The target is PTS sugar transporter subunit IIA from Lacrimispora.

Target sequence: MTGFLITGHGNFASGIISAVGLVAGRTNRLVGVDFLESYNTDDLEEKLLNALEELQKDYEEILILSDLTGGSPYNQSVMIKMKNPQLNIEVISGCNFPMVIAGIFEGEGMTLKELTHSMILKGRESINCFVPAPFVKTTNNEREDGI

Starting binder: SIPALDLTPEQVAERARESRAEPGGSSMQAFSQILQGIAEEAEDPYEFFRSARRAARAALEVELSAGDPSPENVEGFRDMLRFFDEAVAEYESQ

The two are predicted to dock like this:
């Protein structure tokens, strides 16, 4: 079973965890680390390492979900993975709420790499813009007025 | 297209400058994308760390020469370069 660490700028992590609590209930599988305005990158690194240590008590596989590629939460997570090649850690950027929900409910019986791939796809598939294409494709009635 | 492993420092710098010109882009974001490509292409850790170090150095130069460098990104590049330098030295001592 996989443990999840959400991290991002401001209240990104705590905000998603709050939403998960409402929709799916609270879980010990999910820990958050906010990169608050008052933190430097050393503060962030310390909090990430502490959260990972807590998760590793119960989970051998960890999936880190970050908000923005190239931001400090992402960069520090990638550094942790590189420094610990013996640990089963995957890092995803561009985390959204559906991605987290997919990971919590759909990870049973998957390898960490399979779960990572599924979560990326589900996160992407969840992004939609309402388009009334079936209702917008009506023909031009002026040209069909019997001329 | 040019594999990430084969990018020269000049080509990395060009991508970093192009990314900085985009809304929400940065030299660090360009580097992070190049690093992902290096990770996919490298056949061993020594090749990975050498290429990552070369790319990080080039991207940091772009950040430092910008009119408004990000202290967060500068610190990030320096932390990465310290780690990459140590990793490369470890492999070269074997």
């Amino acid at each position: 079973m996989t443990g999840f660490l959400i991290t991002g700028h401001g209240n990104f992590a705590s905000g998603i965890i709050s939403a998960v609590g409402l929709v799916a209930g609270r879980t010990n599988r999910l820990v958050g680390v906010d990169f608050l305005e008052s933190y430097n990158t050393d503060d962030l690194e310390e909090k990430l390492l502490n959260a990972l240590e807590e998760l590793q008590k119960d989970y051998e596989e960890i999936l880190i979900l970050s908000d923005l590629t190239g931001g400090s939460p992402y960069n520090q997570s990638v550094m942790i993975k590189m420094k610990n090649p013996q640990l089963n850690i995957e890092v995803i950027s561009g985390c959204n709420f559906p991605m987290v929900i997919a990971g919590i409910f759909e990870g049973e019986g998957m390898t960490l790499k399979e779960l990572t791939h599924s979560m990326i796809l589900k996160g992407r598939e969840s992004i939609n813009c309402f388009v009334p294409a079936p209702f917008v494709k009506t023909t031009n009635n002026e040209r069909e007025d019997g001329i | 297209s040019i594999p990430a492993l084969d990018l020269t420092p000049e080509q990395v710098a060009e991508r970093a400058r192009e990314s900085r010109a985009e809304p929400g882009g940065s030299s660090m974001q360009a580097f992070s994308q190049i690093l992902q490509g290096i990770a996919e292409e490298a056949e061993d850790p020594y090749e990975f760390f050498r290429s990552a170090r070369r790319a990080a150095r080039a991207a940091l130069e772009v950040e430092l020469s910008a009119g408004d460098p990000s202290p967060e990104n500068v610190e990030g590049f320096r932390d990465m370069l310290r780690f990459f330098d140590e990793a490369v030295a470890e492999y070269e001592s074997q």

All structures and effects of sequence changes here come from computational prediction, not measurement.

Problem: How do M28L and L35K together affect the starting binder?

Solution: Predicted affinity falls sharply. M28 lay against target G70 and N75, while L35 only grazed target V78. The variant cannot be placed reliably on the target, and the two effects cannot be separated.

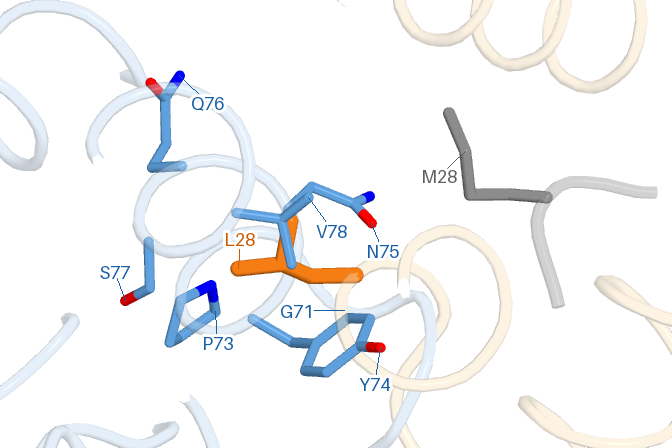
M28L near target N75, overlaid on the earlier pose, with the old side chain gray, the new one orange and target residues blue. These views use one predicted model apiece and draw its polar contacts as dashes; the text follows the consensus of the predictions, so the two can differ.

Problem: What does D79S do to the starting binder?

Solution: Predicted binding is weaker. D79, in the binder's fourth helix, sat near target D42, also negative. Removing that repulsion might seem helpful, so this contact does not explain the result, and the variant's pose is uncertain.

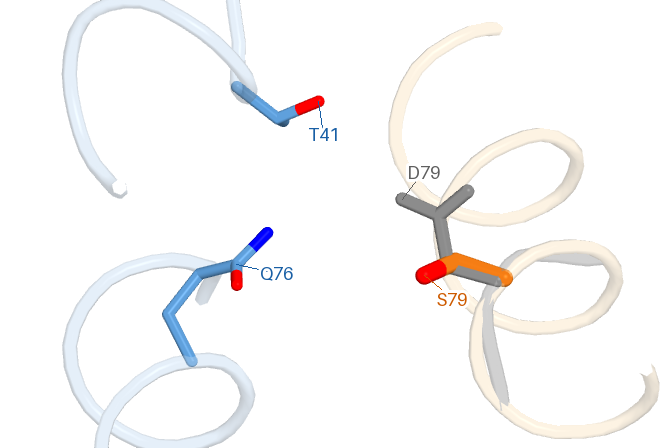
D79S near target T41 and Q76, overlaid on the earlier pose.

Problem: How does the starting binder respond to F83L?

Solution: The replacement is predicted to be strongly deleterious. F83 rested on target M79, M82 and K83. No dependable pose emerges with leucine, suggesting that this particular interface relies on the larger ring.

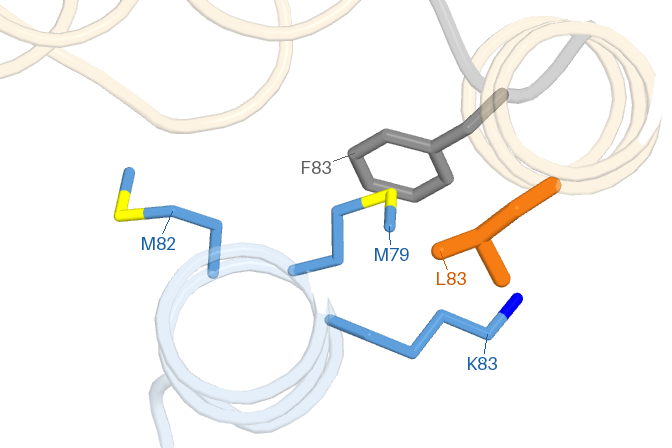
F83L beside target M79, M82 and K83.

Problem: What follows from M80Q in the starting binder?

Solution: Predicted affinity drops steeply. M80 nestled against target N75 and M79. A polar amide probably suits this partly greasy site poorly, though the variant's placement is too uncertain to tell.

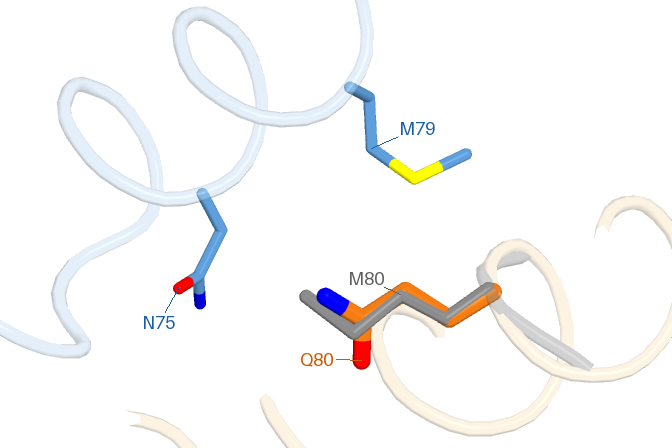
M80Q near target N75 and M79, overlaid on the earlier pose.

Problem: How does the starting binder fare with M28A and E72V?

Solution: Predicted binding is much weaker. M28 touched target G70 and N75, while E72 touched target F35 and hydrogen-bonded to target S72. Alanine has less reach and valine cannot make that bond. Either could account for the lack of a reliable pose.

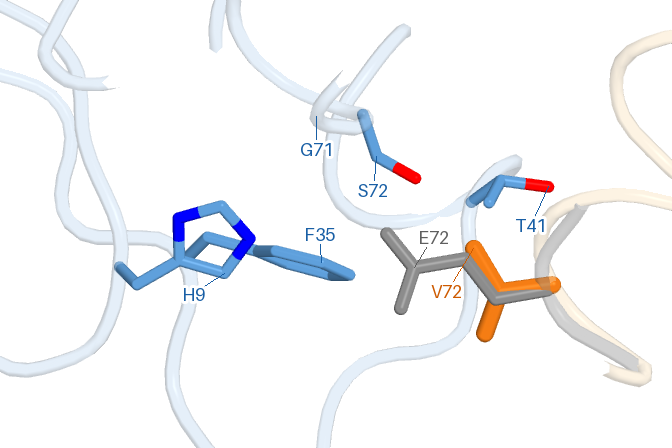
E72V near target H9, F35 and S72, overlaid on the earlier pose.

Problem: What is the effect of S32L on the starting binder?

Solution: Predicted affinity rises, and this variant becomes the working design. Position 32, in the binder's second helix, trades a hydrogen bond with target N75 for packing against target Y74, whose ring plausibly suits a nonpolar neighbor.

The fourth helix also settles differently. Binder E72 gains a hydrogen bond to target H9 and contact with target G71, and binder D79 bonds to target T41. Binder E75 and D79 no longer crowd the negative target D42.

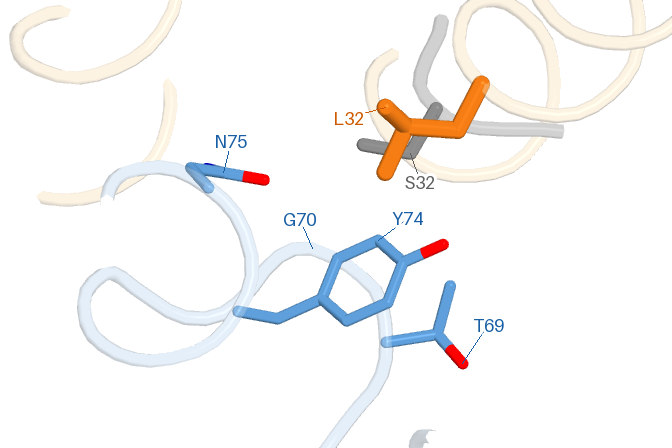
S32L beside target Y74 and N75.

Problem: What happens when S19R and D79S are added to the working design?

Solution: The pair is predicted to be deleterious. Position 19, in the binder's first helix, has no lasting target contact with either residue. D79 hydrogen-bonded to target T41 and Q76 and leaned on target M79, whereas serine only brushes the latter two. That loss is the likelier cause.

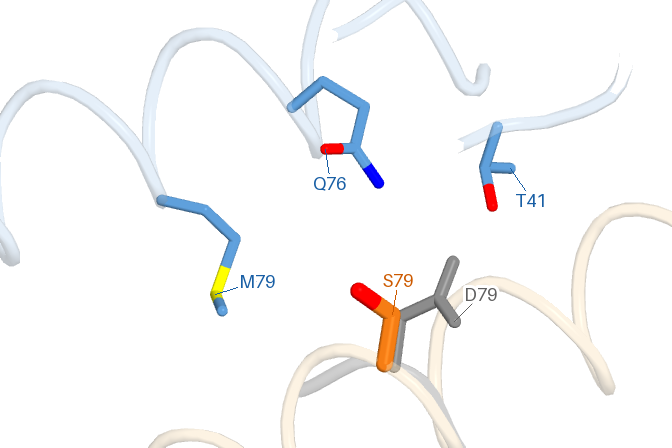
D79S beside target T41, Q76 and M79.

Problem: How does the working design fare with D79S alone?

Solution: Predicted affinity falls, so S19R is not needed for a decline. Serine again loses both hydrogen bonds, probably because it is too short to bridge target T41 and Q76.

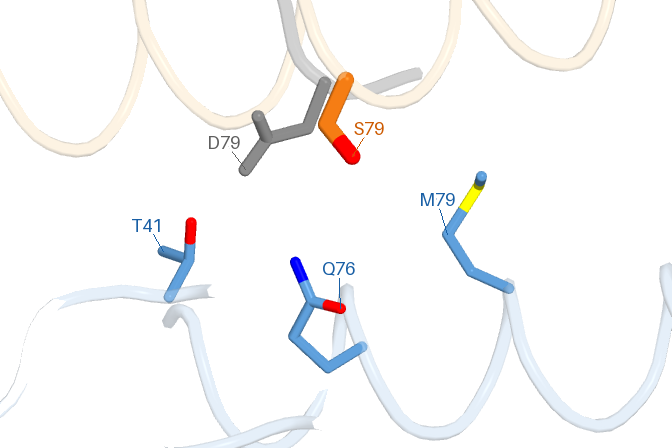
D79S with target T41, Q76 and M79.

Problem: What do Q29M and M80F do to the working design?

Solution: Predicted binding is much stronger, and both join S32L in the working design. M29 packs against target T69, which glutamine only skimmed. F80 keeps methionine's contacts with target N75 and M79 and also reaches target M82. Binder R82 gains a salt bridge to target D42. Fuller nonpolar packing is a plausible explanation, but neither replacement can take the credit alone.

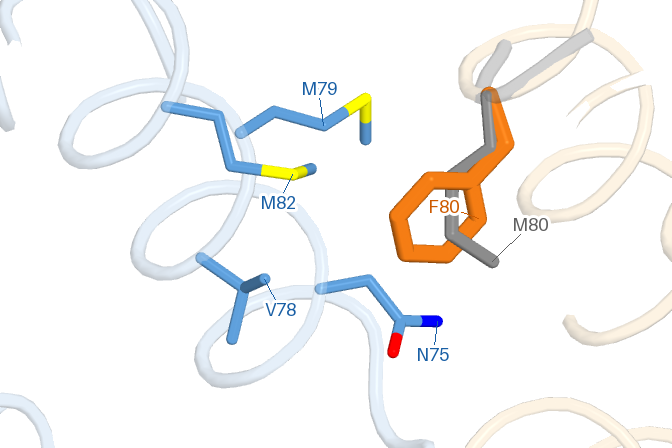
M80F among target N75, V78, M79 and M82.

Problem: How do I38L and F49Y affect the working design?

Solution: Together they are predicted to be neutral and are not kept. Neither original residue contacted the target consistently. L38 still does not, and Y49, in the binder's third helix, merely grazes target M82, leaving the interface much as it was.

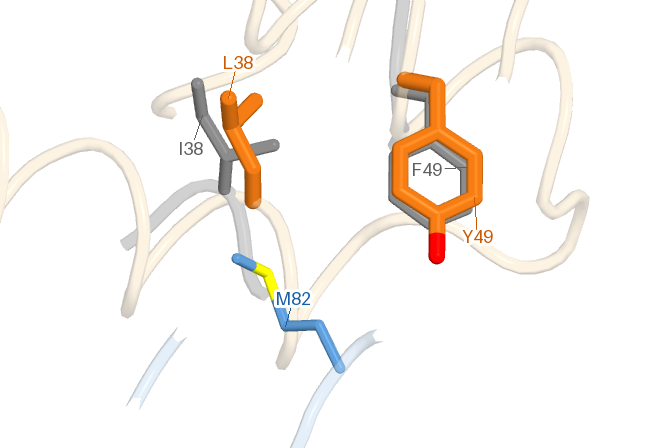
F49Y and I38L, shown with target M82.

Problem: What is the outcome of M28Y with E75K in the working design?

Solution: Predicted affinity falls greatly. M28 lay against target G70, and E75 hydrogen-bonded to target T41. Tyrosine adds bulk beside a loop and lysine reverses a charge, but this variant has no trustworthy pose and cannot distinguish the two effects.

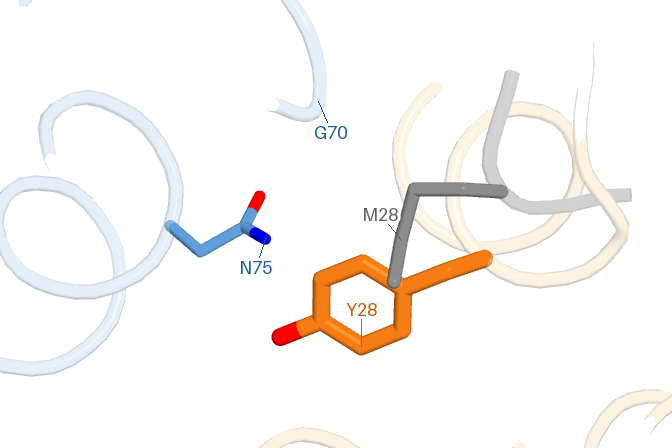
M28Y near target G70 and N75.

Problem: How does the working design respond to M29N and E72N?

Solution: This combination is predicted to be highly deleterious. N29 scarcely reaches target T69, where methionine packed. E72 hydrogen-bonded to target H9 and S72, including the S72 backbone, and touched target G71. The shorter, uncharged N72 holds none of these contacts. Losing that network probably matters, although both sites deteriorate together.

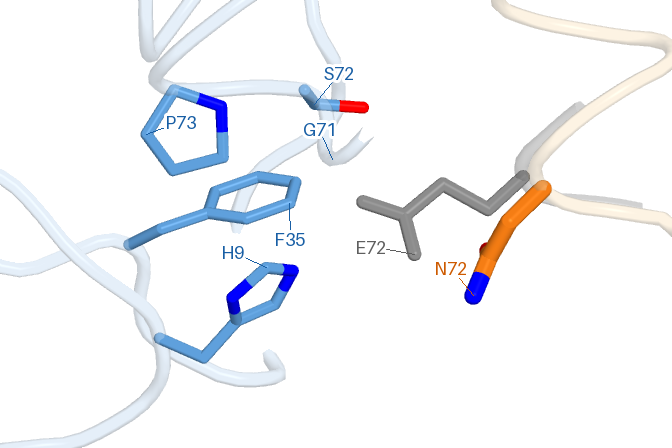
E72N near target H9, G71 and S72.

Problem: What does F83L do in the current working design?

Solution: Predicted affinity is essentially unchanged, and F83 stays. Leucine keeps contact with target M79 and K83 but loses target M82. The same replacement was very costly in the starting binder. Perhaps the improved interface, where F80 also covers target M82, depends less on this ring.

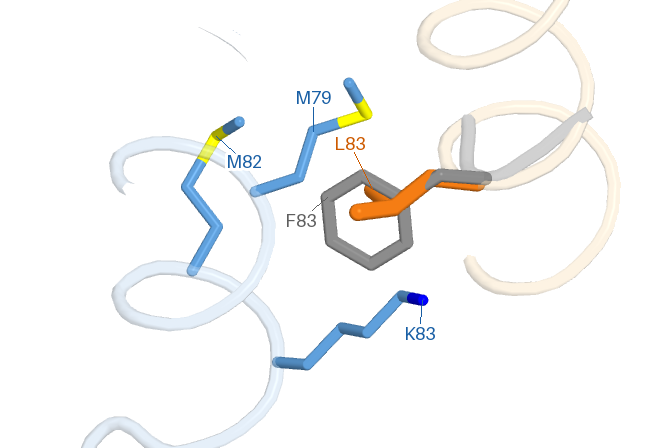
F83L with target M79, M82 and K83.

Problem: How does the working design fare with F80Y and F83Q?

Solution: Predicted binding is weaker. Y80 keeps its packing and adds a hydrogen bond to target N75. Q83 bonds to the backbone of target M79 but loses target M82, and binder R82 loses its salt bridge to target D42. The new bonds may not repay the cost of burying polar groups beside methionines, though neither replacement is isolated.

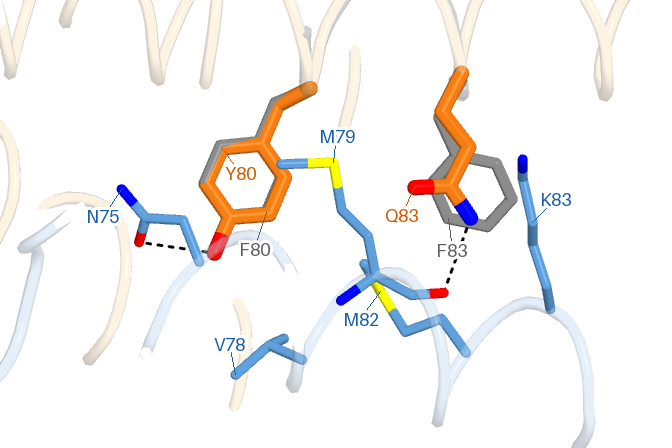
F80Y and F83Q beside target N75, M79, M82 and K83.

Problem: What does E75K alone do to the working design?

Solution: Predicted affinity falls sharply, so this replacement could suffice to explain the earlier loss with M28Y. Lysine still touches target T41 but no longer hydrogen-bonds to it. The site appears to need an acceptor for the threonine hydroxyl, a role lysine cannot fill.

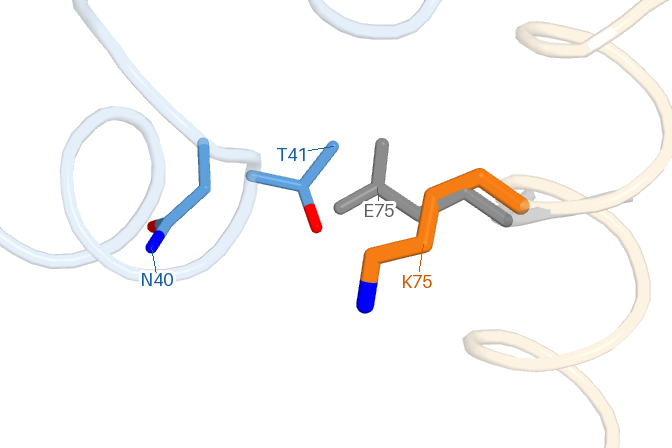
E75K beside target N40 and T41.

Problem: What is the effect of F80V on the working design?

Solution: Predicted binding is far weaker. Of target N75, M79 and M82, valine reaches only M79. Binder M28 picks up target N75, but binder E72 loses contact with target G71, and binder D79 with target M79. The small side chain seems to underfill the site and unsettle its neighbors.

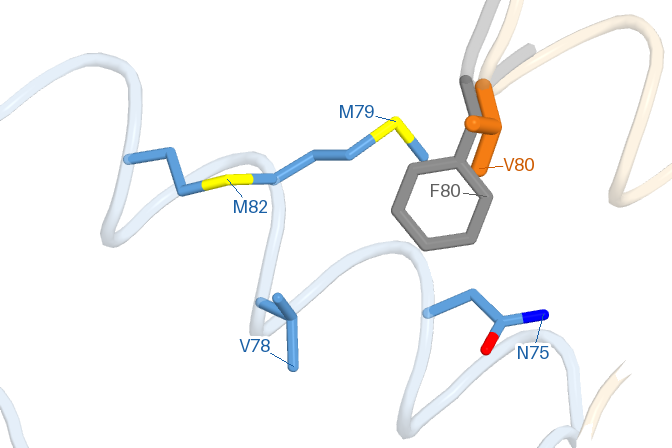
F80V among target N75, V78, M79 and M82.

The best design overall carries Q29M, S32L and M80F, and its predicted binding is much stronger than the starting binder's.

Final binder: SIPALDLTPEQVAERARESRAEPGGSSMMAFLQILQGIAEEAEDPYEFFRSARRAARAALEVELSAGDPSPENVEGFRDFLRFFDEAVAEYESQ

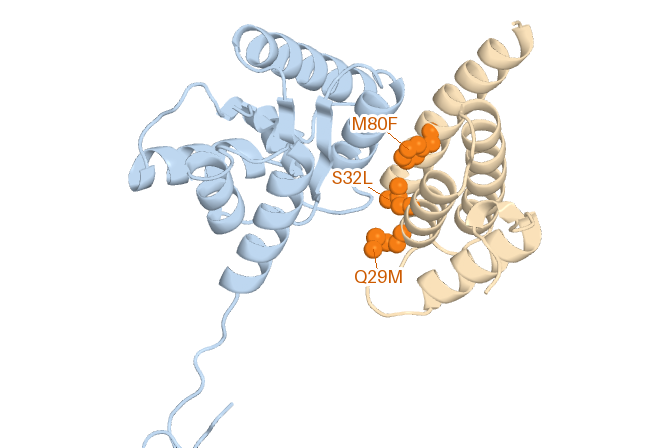
The final complex, with the target pale blue, the binder pale orange and side chains that differ from the start as orange spheres.

For this target, the predictions favor nonpolar packing alongside well-placed acidic side chains. The helical patch around target M79 and M82 takes a large hydrophobic residue at binder position 80, with phenylalanine in the best design, supported by binder F48, F83 and F84. Leucine is tolerated at binder position 83 only in the improved interface. On the second helix, binder L32 covers target Y74 and T69, while M29 and M28 meet target T69 and G70. Position 28 was never changed alone, so its needs are less certain.

On the polar side, the predictions favor binder E72 reaching target H9 and S72, E75 bonding to target T41, and D79 bridging target T41 and Q76. Binder R82 pairs with target D42, though its contribution is untested. They disfavor shortening those acidic side chains, placing lysine at binder position 75, and putting valine or glutamine at binder position 80.